The starting design is a 71-residue minibinder that lays its first two helices against a largely helical target, an HPt domain-containing protein from Reichenbachiella. Structures and binding outcomes alike are predictions from a modeled interface, and none has been measured.

Target sequence: MINFNYLNEVFSGDAQLIDDVLDIYISEYPEFEARFANCMARREMEEISKMAHKWQFTAKVLGLVELKNDLIQLQDYANLTFHETDQLTTKVLGQVKEAFGQLLTHRTAS

Starting binder sequence: SRREREAYYRKLKRRRERAKRFVASIRAKGLTGELARDGIADAQIIADENLRRMRELEADPASYPRLSKYQ

Predicted structure:
Amino acid sequence: MINFNYLNEVFSGDAQLIDDVLDIYISEYPEFEARFANCMARREMEEISKMAHKWQFTAKVLGLVELKNDLIQLQDYANLTFHETDQLTTKVLGQVKEAFGQLLTHRTAS
Amino acid sequence: SRREREAYYRKLKRRRERAKRFVASIRAKGLTGELARDGIADAQIIADENLRRMRELEADPASYPRLSKYQ
Repeated sequence: MINFNYLNEVFSGDAQLIDDVLDIYISEYPEFEARFANCMARREMEEISKMAHKWQFTAKVLGLVELKNDLIQLQDYANLTFHETDQLTTKVLGQVKEAFGQLLTHRTAS
Repeated sequence: SRREREAYYRKLKRRRERAKRFVASIRAKGLTGELARDGIADAQIIADENLRRMRELEADPASYPRLSKYQ
């Protein structure tokens, strides 16, 4: 779950700055979700790894430690079994979908 | 179509400009903590990716269906 108190503390209560970064992520998410799901279905693991590399920093900014760690682990998929890789990619997609839902709820309540 | 391609190009440009303004705002406010650095780095990655797509679309308009597949 996104920790909005954490974001508010770190950005010194600057609501506009927080909204600006969240708007960046909201704009990027639909394309990420669709591409990630397609790459999962096609087992394009090198592309999955590149997407995970880009998004680990977004997860870090949002304070999503479990998602960040899962994205890092997914980049090292060579050390996972085929089944573990499938489980991890499914878990990651679910976590990203949940985070996006939180972003949308937060922005529409503002 | 040409109209859809141009609209997608403007979307990429807006995303890049938004990310760049965020970086400028962070710097103008003098925020220097770890999250500020991470936010800047993340926004710069996002800006660079949108620019890369803009340049690819400029160089080859026929790339539009592939680039926009997941928009």

The binder's first helix lies along target Phe11, Leu17 and Ile24, its second crosses target Tyr25, Lys54 and Phe57, and its tail reaches target Ala34 and Asn38. Substitutions always refer to the binder. Each design is made from, and compared with, the reference, the highest-ranked design so far.

The first design carries p.Tyr70Gln, in the tail, where the tyrosine rests against target Glu31, Ala34, Arg35 and Asn38 and hydrogen-bonds to the last. It is predicted to bind far worse. The binder can no longer be placed reliably, which suggests that glutamine cannot replace the broad ring as an anchor.

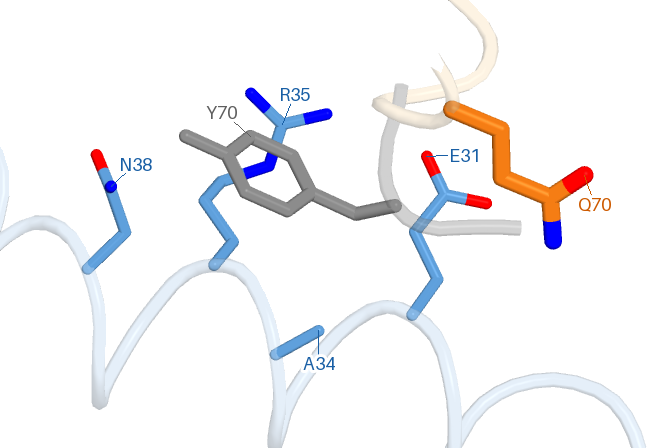
p.Tyr70Gln laid onto the earlier pose near target Glu31, Ala34, Arg35 and Asn38, with the old side chain gray, the new one orange and target residues blue. Here and below, any dashes link polar atoms that lie close in one sampled model; the text follows the consensus of the predictions, so the two can differ.

In the first helix, p.Arg15Lys replaces an arginine that hydrogen-bonds to target Ser27 and forms salt bridges with target Glu28 and Glu31. Predicted binding is about the same, so the reference stays. Lysine keeps the bond to the Ser27 backbone and the bridge to Glu28, and its positive charge probably suffices beside this acidic patch.

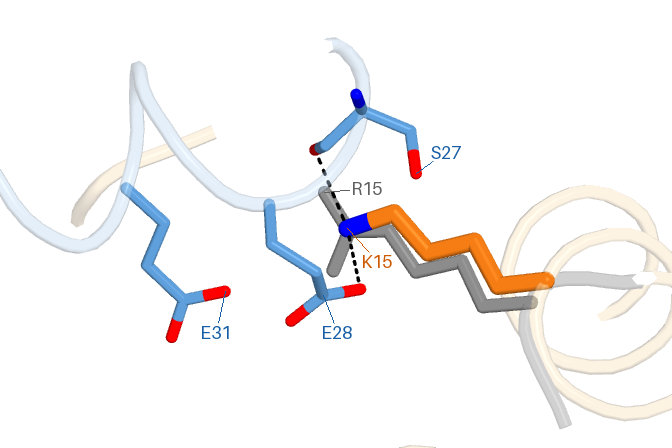
p.Arg15Lys beside target Ser27, Glu28 and Glu31.

With p.Arg15Tyr, the same arginine and its links to those target residues give way to an aromatic ring. This design is predicted to bind far worse, and no dependable pose emerges. A stiff, uncharged side chain is presumably a poor partner for the glutamates.

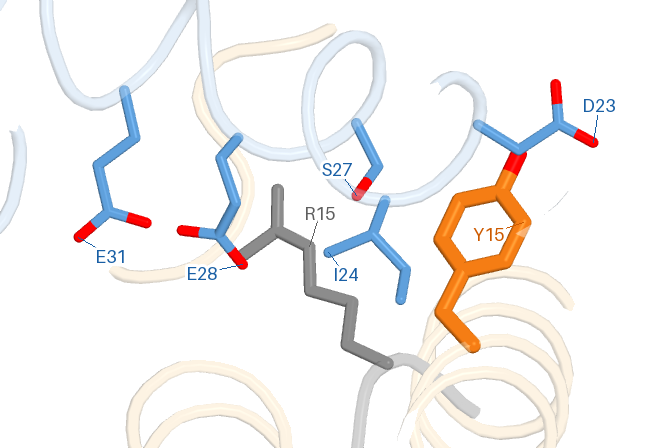
p.Arg15Tyr near target Ser27, Glu28 and Glu31.

Next comes p.Glu34Trp + p.Leu67Ser. In the second helix, Glu34 forms a salt bridge with target Lys60, while Leu67, in the third, only grazes target Glu31. The pair is predicted to bind worse. Tryptophan meets target Val10, Phe57, Lys60 and Val61, but the bridge is gone, binder Leu35 loses target Tyr6 and Val61, and Ser67 makes no lasting contact. The ring may disturb its neighbors, although either substitution could be responsible.

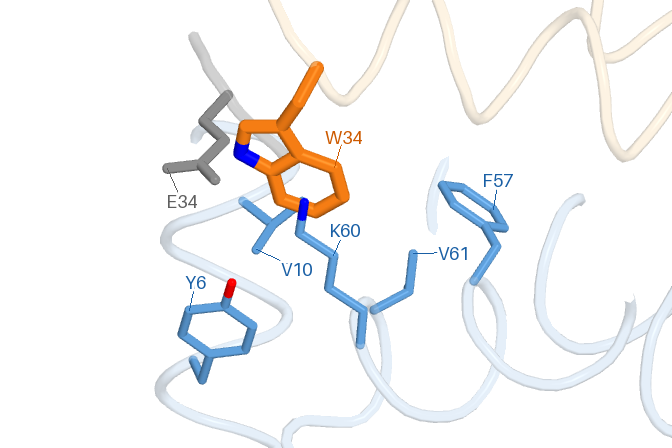
p.Glu34Trp with target Val10, Phe57, Lys60 and Val61.

The design p.Gly33Asn + p.Asp38Asn + p.Asp42Phe alters a loop glycine with no steady contact and two aspartates of the second helix. Asp38 pairs with target Lys60, and Asp42 lies against target Phe57 while hydrogen-bonding to target Tyr25 and Thr58. The combination is predicted to bind better and becomes the reference. Asn33 bonds to the backbone of target Val10, binder Asn38 rests on target Phe57 and Lys60, and Phe42 fits against target Ile24, Tyr25 and Lys54. A ring plausibly suits this largely nonpolar site better than a carboxylate, but this design cannot apportion the credit.

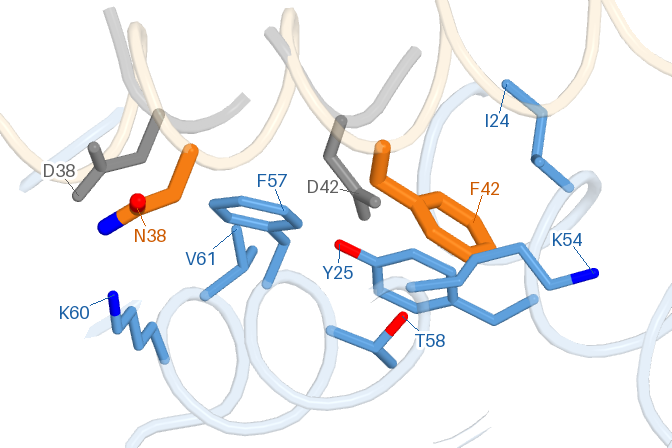
p.Asp38Asn and p.Asp42Phe among target Ile24, Tyr25, Lys54, Phe57 and Lys60.

In this reference, Arg15 only brushes target Ser27, Glu28 and Glu31, and p.Arg15Met removes its charge. The prediction is for worse binding. Methionine settles on target Ile24 instead. Given the lysine and tyrosine results, a positive charge seems useful here even when its contacts are loose.

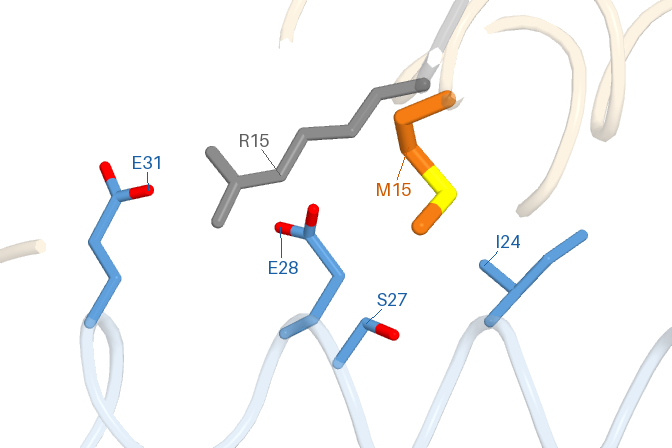
p.Arg15Met near target Ile24, Ser27, Glu28 and Glu31.

The pair p.Arg18Lys + p.Tyr70Arg changes a first-helix arginine that touches target Ile24 and bonds to Ser27, along with the tail tyrosine on target Ala34, Arg35 and Asn38. It is predicted to bind far worse. Lys18 finds a salt bridge with target Asp23, but Arg70 has no stable partner. Losing the ring is a likely cause, as with glutamine, though the lysine may contribute.

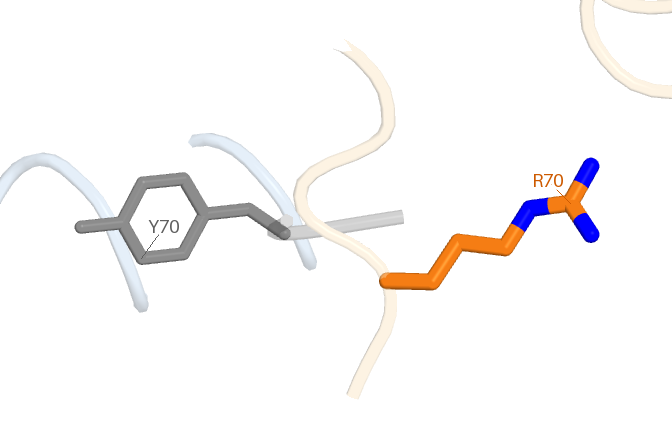
p.Tyr70Arg, with the old binder laid onto the new pose and no target residue close enough to be drawn.

On its own, p.Phe42Asn replaces the ring lying against target Ile24, Tyr25 and Lys54. Binding is predicted to be worse. Asparagine hydrogen-bonds to target Tyr25, Thr58 and the Lys54 backbone, yet these bonds apparently do not repay the lost nonpolar surface. This supports a role for Phe42 in the earlier gain.

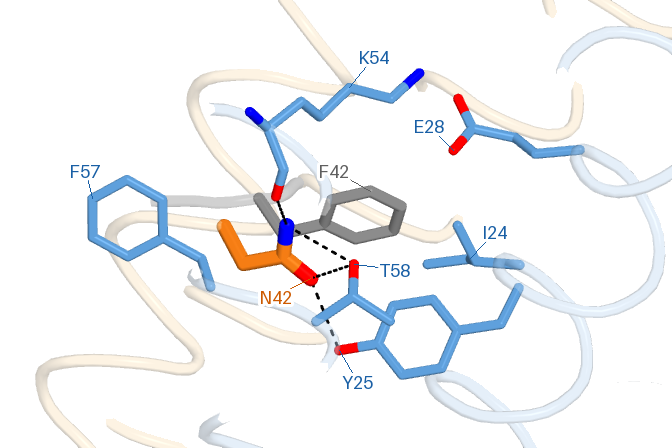
p.Phe42Asn among target Ile24, Tyr25, Lys54, Phe57 and Thr58.

The substitution p.Gly39Ala adds a methyl group in the second helix, where glycine scarcely reaches target Val61. The design is predicted to bind better and is carried forward. Alanine lightly touches target Phe11, Val21, Tyr25 and Val61, and binder Phe42 now also meets target Glu28 and Trp55. The methyl probably fills a small hydrophobic gap, and alanine also favors a helix more than glycine does.

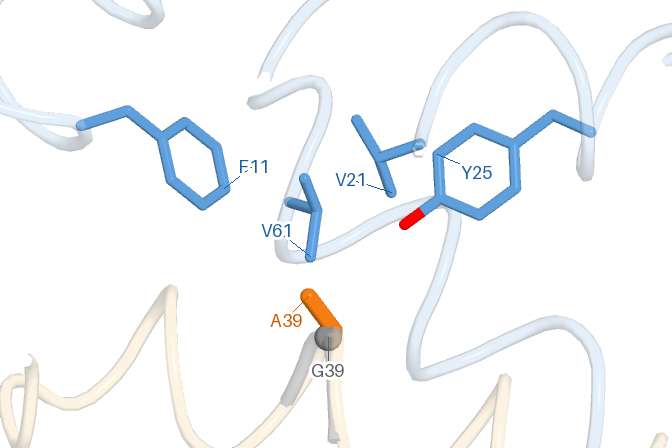
p.Gly39Ala facing target Phe11, Val21, Tyr25 and Val61.

In p.Arg18Tyr + p.Ala19Val + p.Leu35Met, the outgoing arginine contacts target Ile24 and Ser27, the alanine skims Ile24, and the leucine, in the second helix, sits on target Tyr6 and Val10. The result is predicted to bind far worse. None of the new residues holds a steady contact. Extra bulk near Ile24 may unseat the first helix, but no single substitution can be blamed.

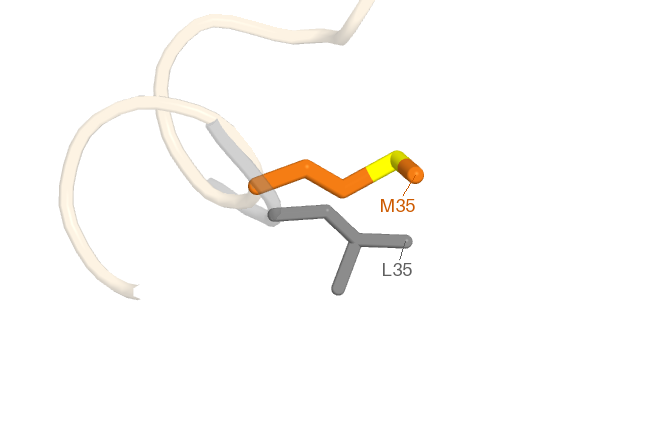
p.Leu35Met, with the old binder laid onto the new pose and no target residue near enough to show.

The design p.Phe42Gln + p.Arg53Lys alters the ring, now touching target Ile24, Tyr25, Glu28, Lys54 and Trp55, and a second-helix arginine paired with target Glu31. Far worse binding is predicted. Lys53 preserves the salt bridge, whereas Gln42 only touches target Lys54 and bonds to Thr58. As with asparagine, the missing ring is the likelier explanation.

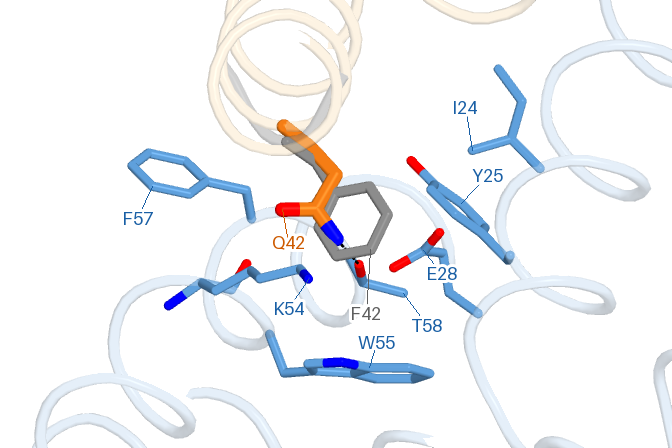
p.Phe42Gln among target Ile24, Tyr25, Lys54, Trp55 and Thr58.

A turn along the helix, p.Ile45Val shortens a side chain resting on target Lys54 and Phe57. This design is predicted to bind worse. Valine keeps Lys54 but loses Phe57, apparently for lack of reach.

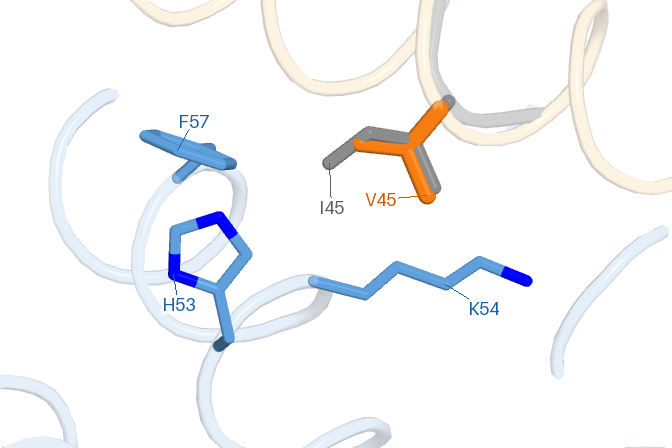
p.Ile45Val beside target His53, Lys54 and Phe57.

Conversely, p.Ile45Phe enlarges the residue on target Lys54 and Phe57. It is predicted to bind far worse. The ring also misses Phe57, and binder Ile46 and Glu49 lose their packing against Lys54, so shape seems to matter more here than hydrophobic bulk.

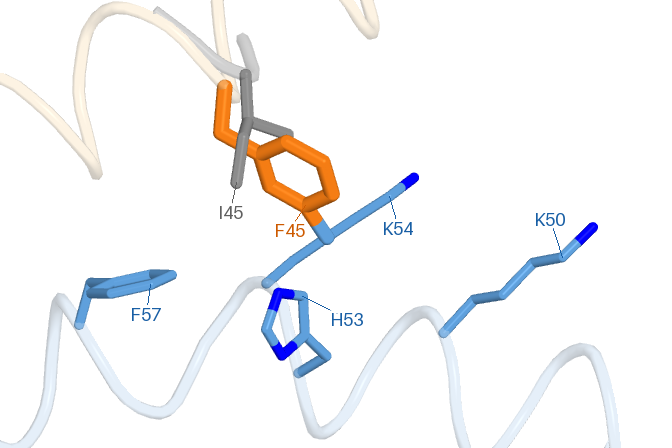
p.Ile45Phe beside target Lys50, His53, Lys54 and Phe57.

The pair p.Ile46Ser + p.Glu56Ile also lies in the second helix, where Ile46 touches target Glu28 and Lys54 and Glu56 has no regular partner. Predicted to bind better, it becomes the reference. Ser46 hydrogen-bonds to Glu28, and binder Phe42 gains target Thr58. A small hydroxyl plausibly suits the carboxylate better than a hydrocarbon does. Ile56 makes no steady contact, but an indirect contribution cannot be excluded.

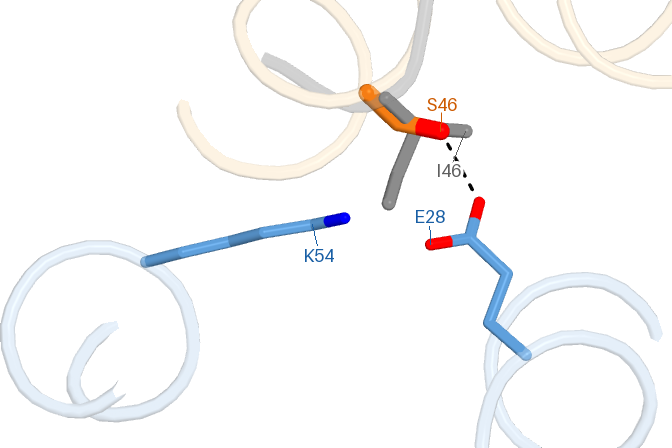
p.Ile46Ser next to target Glu28 and Lys54.

In the tail, p.Lys69Ala removes a positive charge close to target Arg42. Predicted binding is essentially unchanged, and the reference stands. Alanine has no lasting contact, and the repulsion it relieves was probably weak.

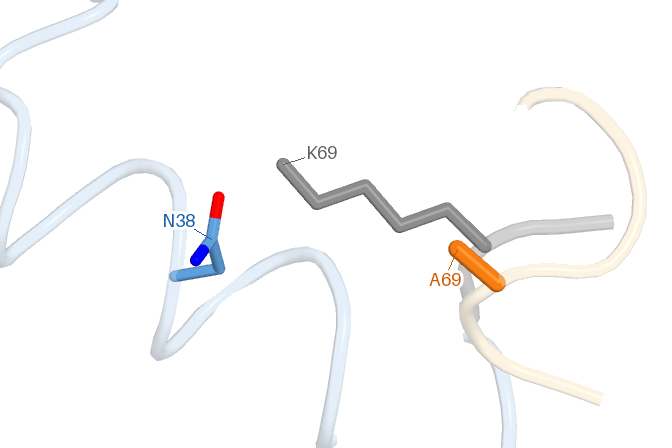
p.Lys69Ala near target Asn38.

The design p.Phe22Trp + p.Ile26Val + p.Ile45Val changes a first-helix ring on target Leu17, Asp20, Val21 and Ile24, its neighbor on target Phe11 and Leu17, and the isoleucine on target Lys54 and Phe57. It is predicted to bind about equally well and is not kept. Tryptophan adds Phe11 and a bond to the Leu17 backbone, while Val26 loses Phe11 and Val45 loses Phe57. Since p.Ile45Val alone was unfavorable, gains and losses may be canceling.

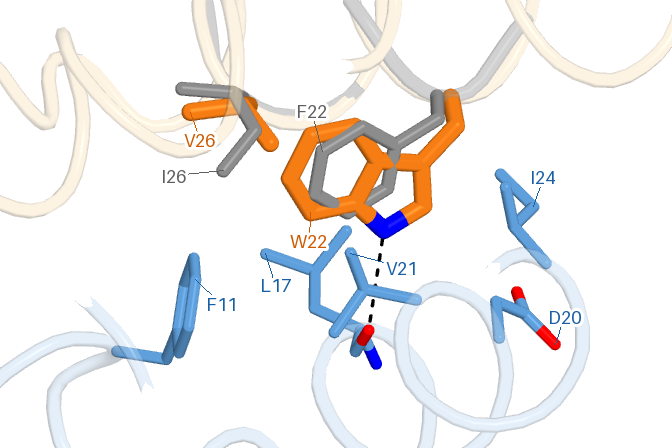
p.Phe22Trp and p.Ile26Val against target Phe11, Leu17, Asp20, Val21 and Ile24.

With p.Phe22Leu + p.Ala41Glu, the same ring is replaced together with a second-helix alanine touching target Phe57. The prediction shows no clear change, so the reference holds. Leu22 loses target Leu17 but keeps Asp20, Val21 and Ile24, Glu41 still touches Phe57, and binder Arg18 gains a salt bridge with target Asp23. An aliphatic residue may cover enough of this patch.

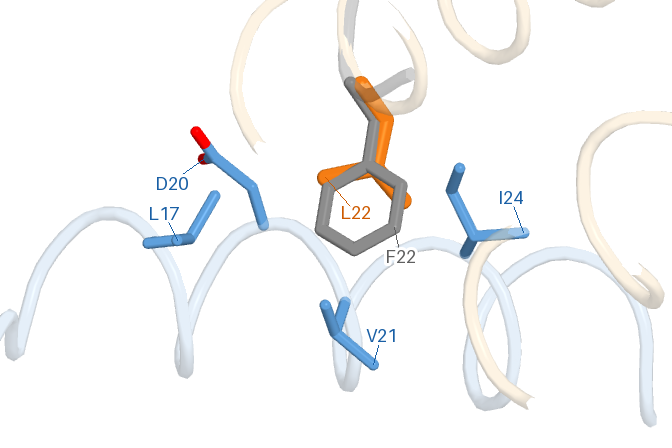
p.Phe22Leu by target Leu17, Asp20, Val21 and Ile24.

The design p.Phe22Leu + p.Asn38Asp + p.Lys69Ala again replaces that ring and the lysine near target Arg42, and restores aspartate where asparagine rests on target Phe57 and Lys60. It too is predicted to bind about as well as the reference. Leu22 and Ala69 behave as before, and Asp38 regains the salt bridge with Lys60, to no evident net benefit.

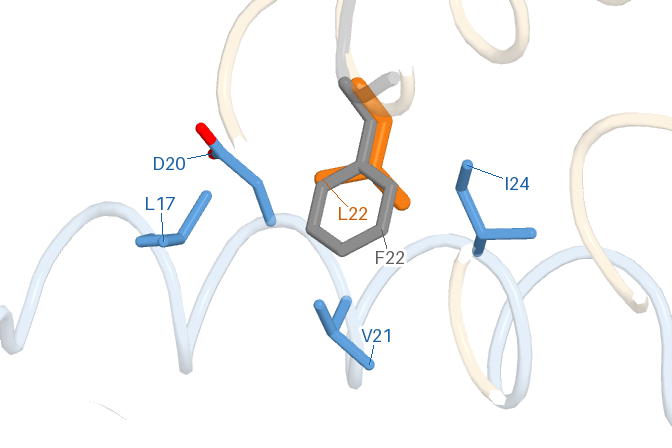
p.Phe22Leu in this combination, with target Leu17, Asp20, Val21 and Ile24.

The best design overall therefore carries p.Gly33Asn + p.Asp38Asn + p.Gly39Ala + p.Asp42Phe + p.Ile46Ser + p.Glu56Ile. It is predicted to bind far better than the starting design, with a confidently modeled interface.

Final binder sequence: SRREREAYYRKLKRRRERAKRFVASIRAKGLTNELARNAIAFAQISADENLRRMRILEADPASYPRLSKYQ

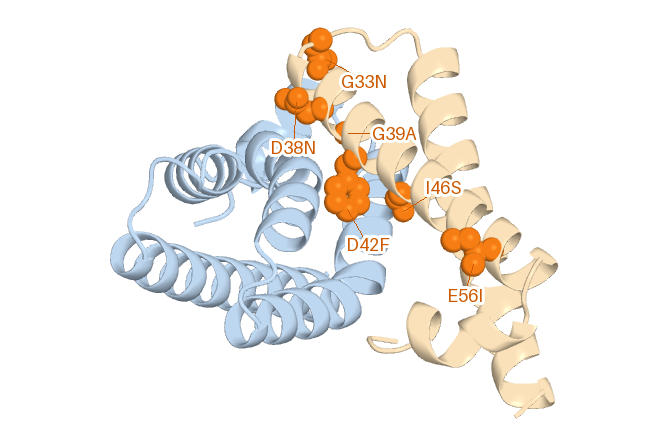
The final complex, with the target pale blue, the binder pale orange and side chains that differ from the start as orange spheres.

For this target, the predictions favor a closely fitted nonpolar center on the binder's second helix: phenylalanine at 42 against target Ile24, Tyr25 and Trp55, alanine at 39, and isoleucine at 45 to reach target Phe57. Leu35 and hydrophobic residues at 22 and 26 extend that surface over target Phe11, Leu17 and Val21, with some latitude in size at 22. Around it, the predictions favor a positive charge at 15 near the target's glutamates and tyrosine at 70 on target Ala34, Arg35 and Asn38. Serine at 46 and asparagine at 33 add hydrogen bonds, though each was tested only in combination. The choices to avoid are small or polar residues at 42, valine or phenylalanine at 45, uncharged residues at 15, and loss of the ring at 70.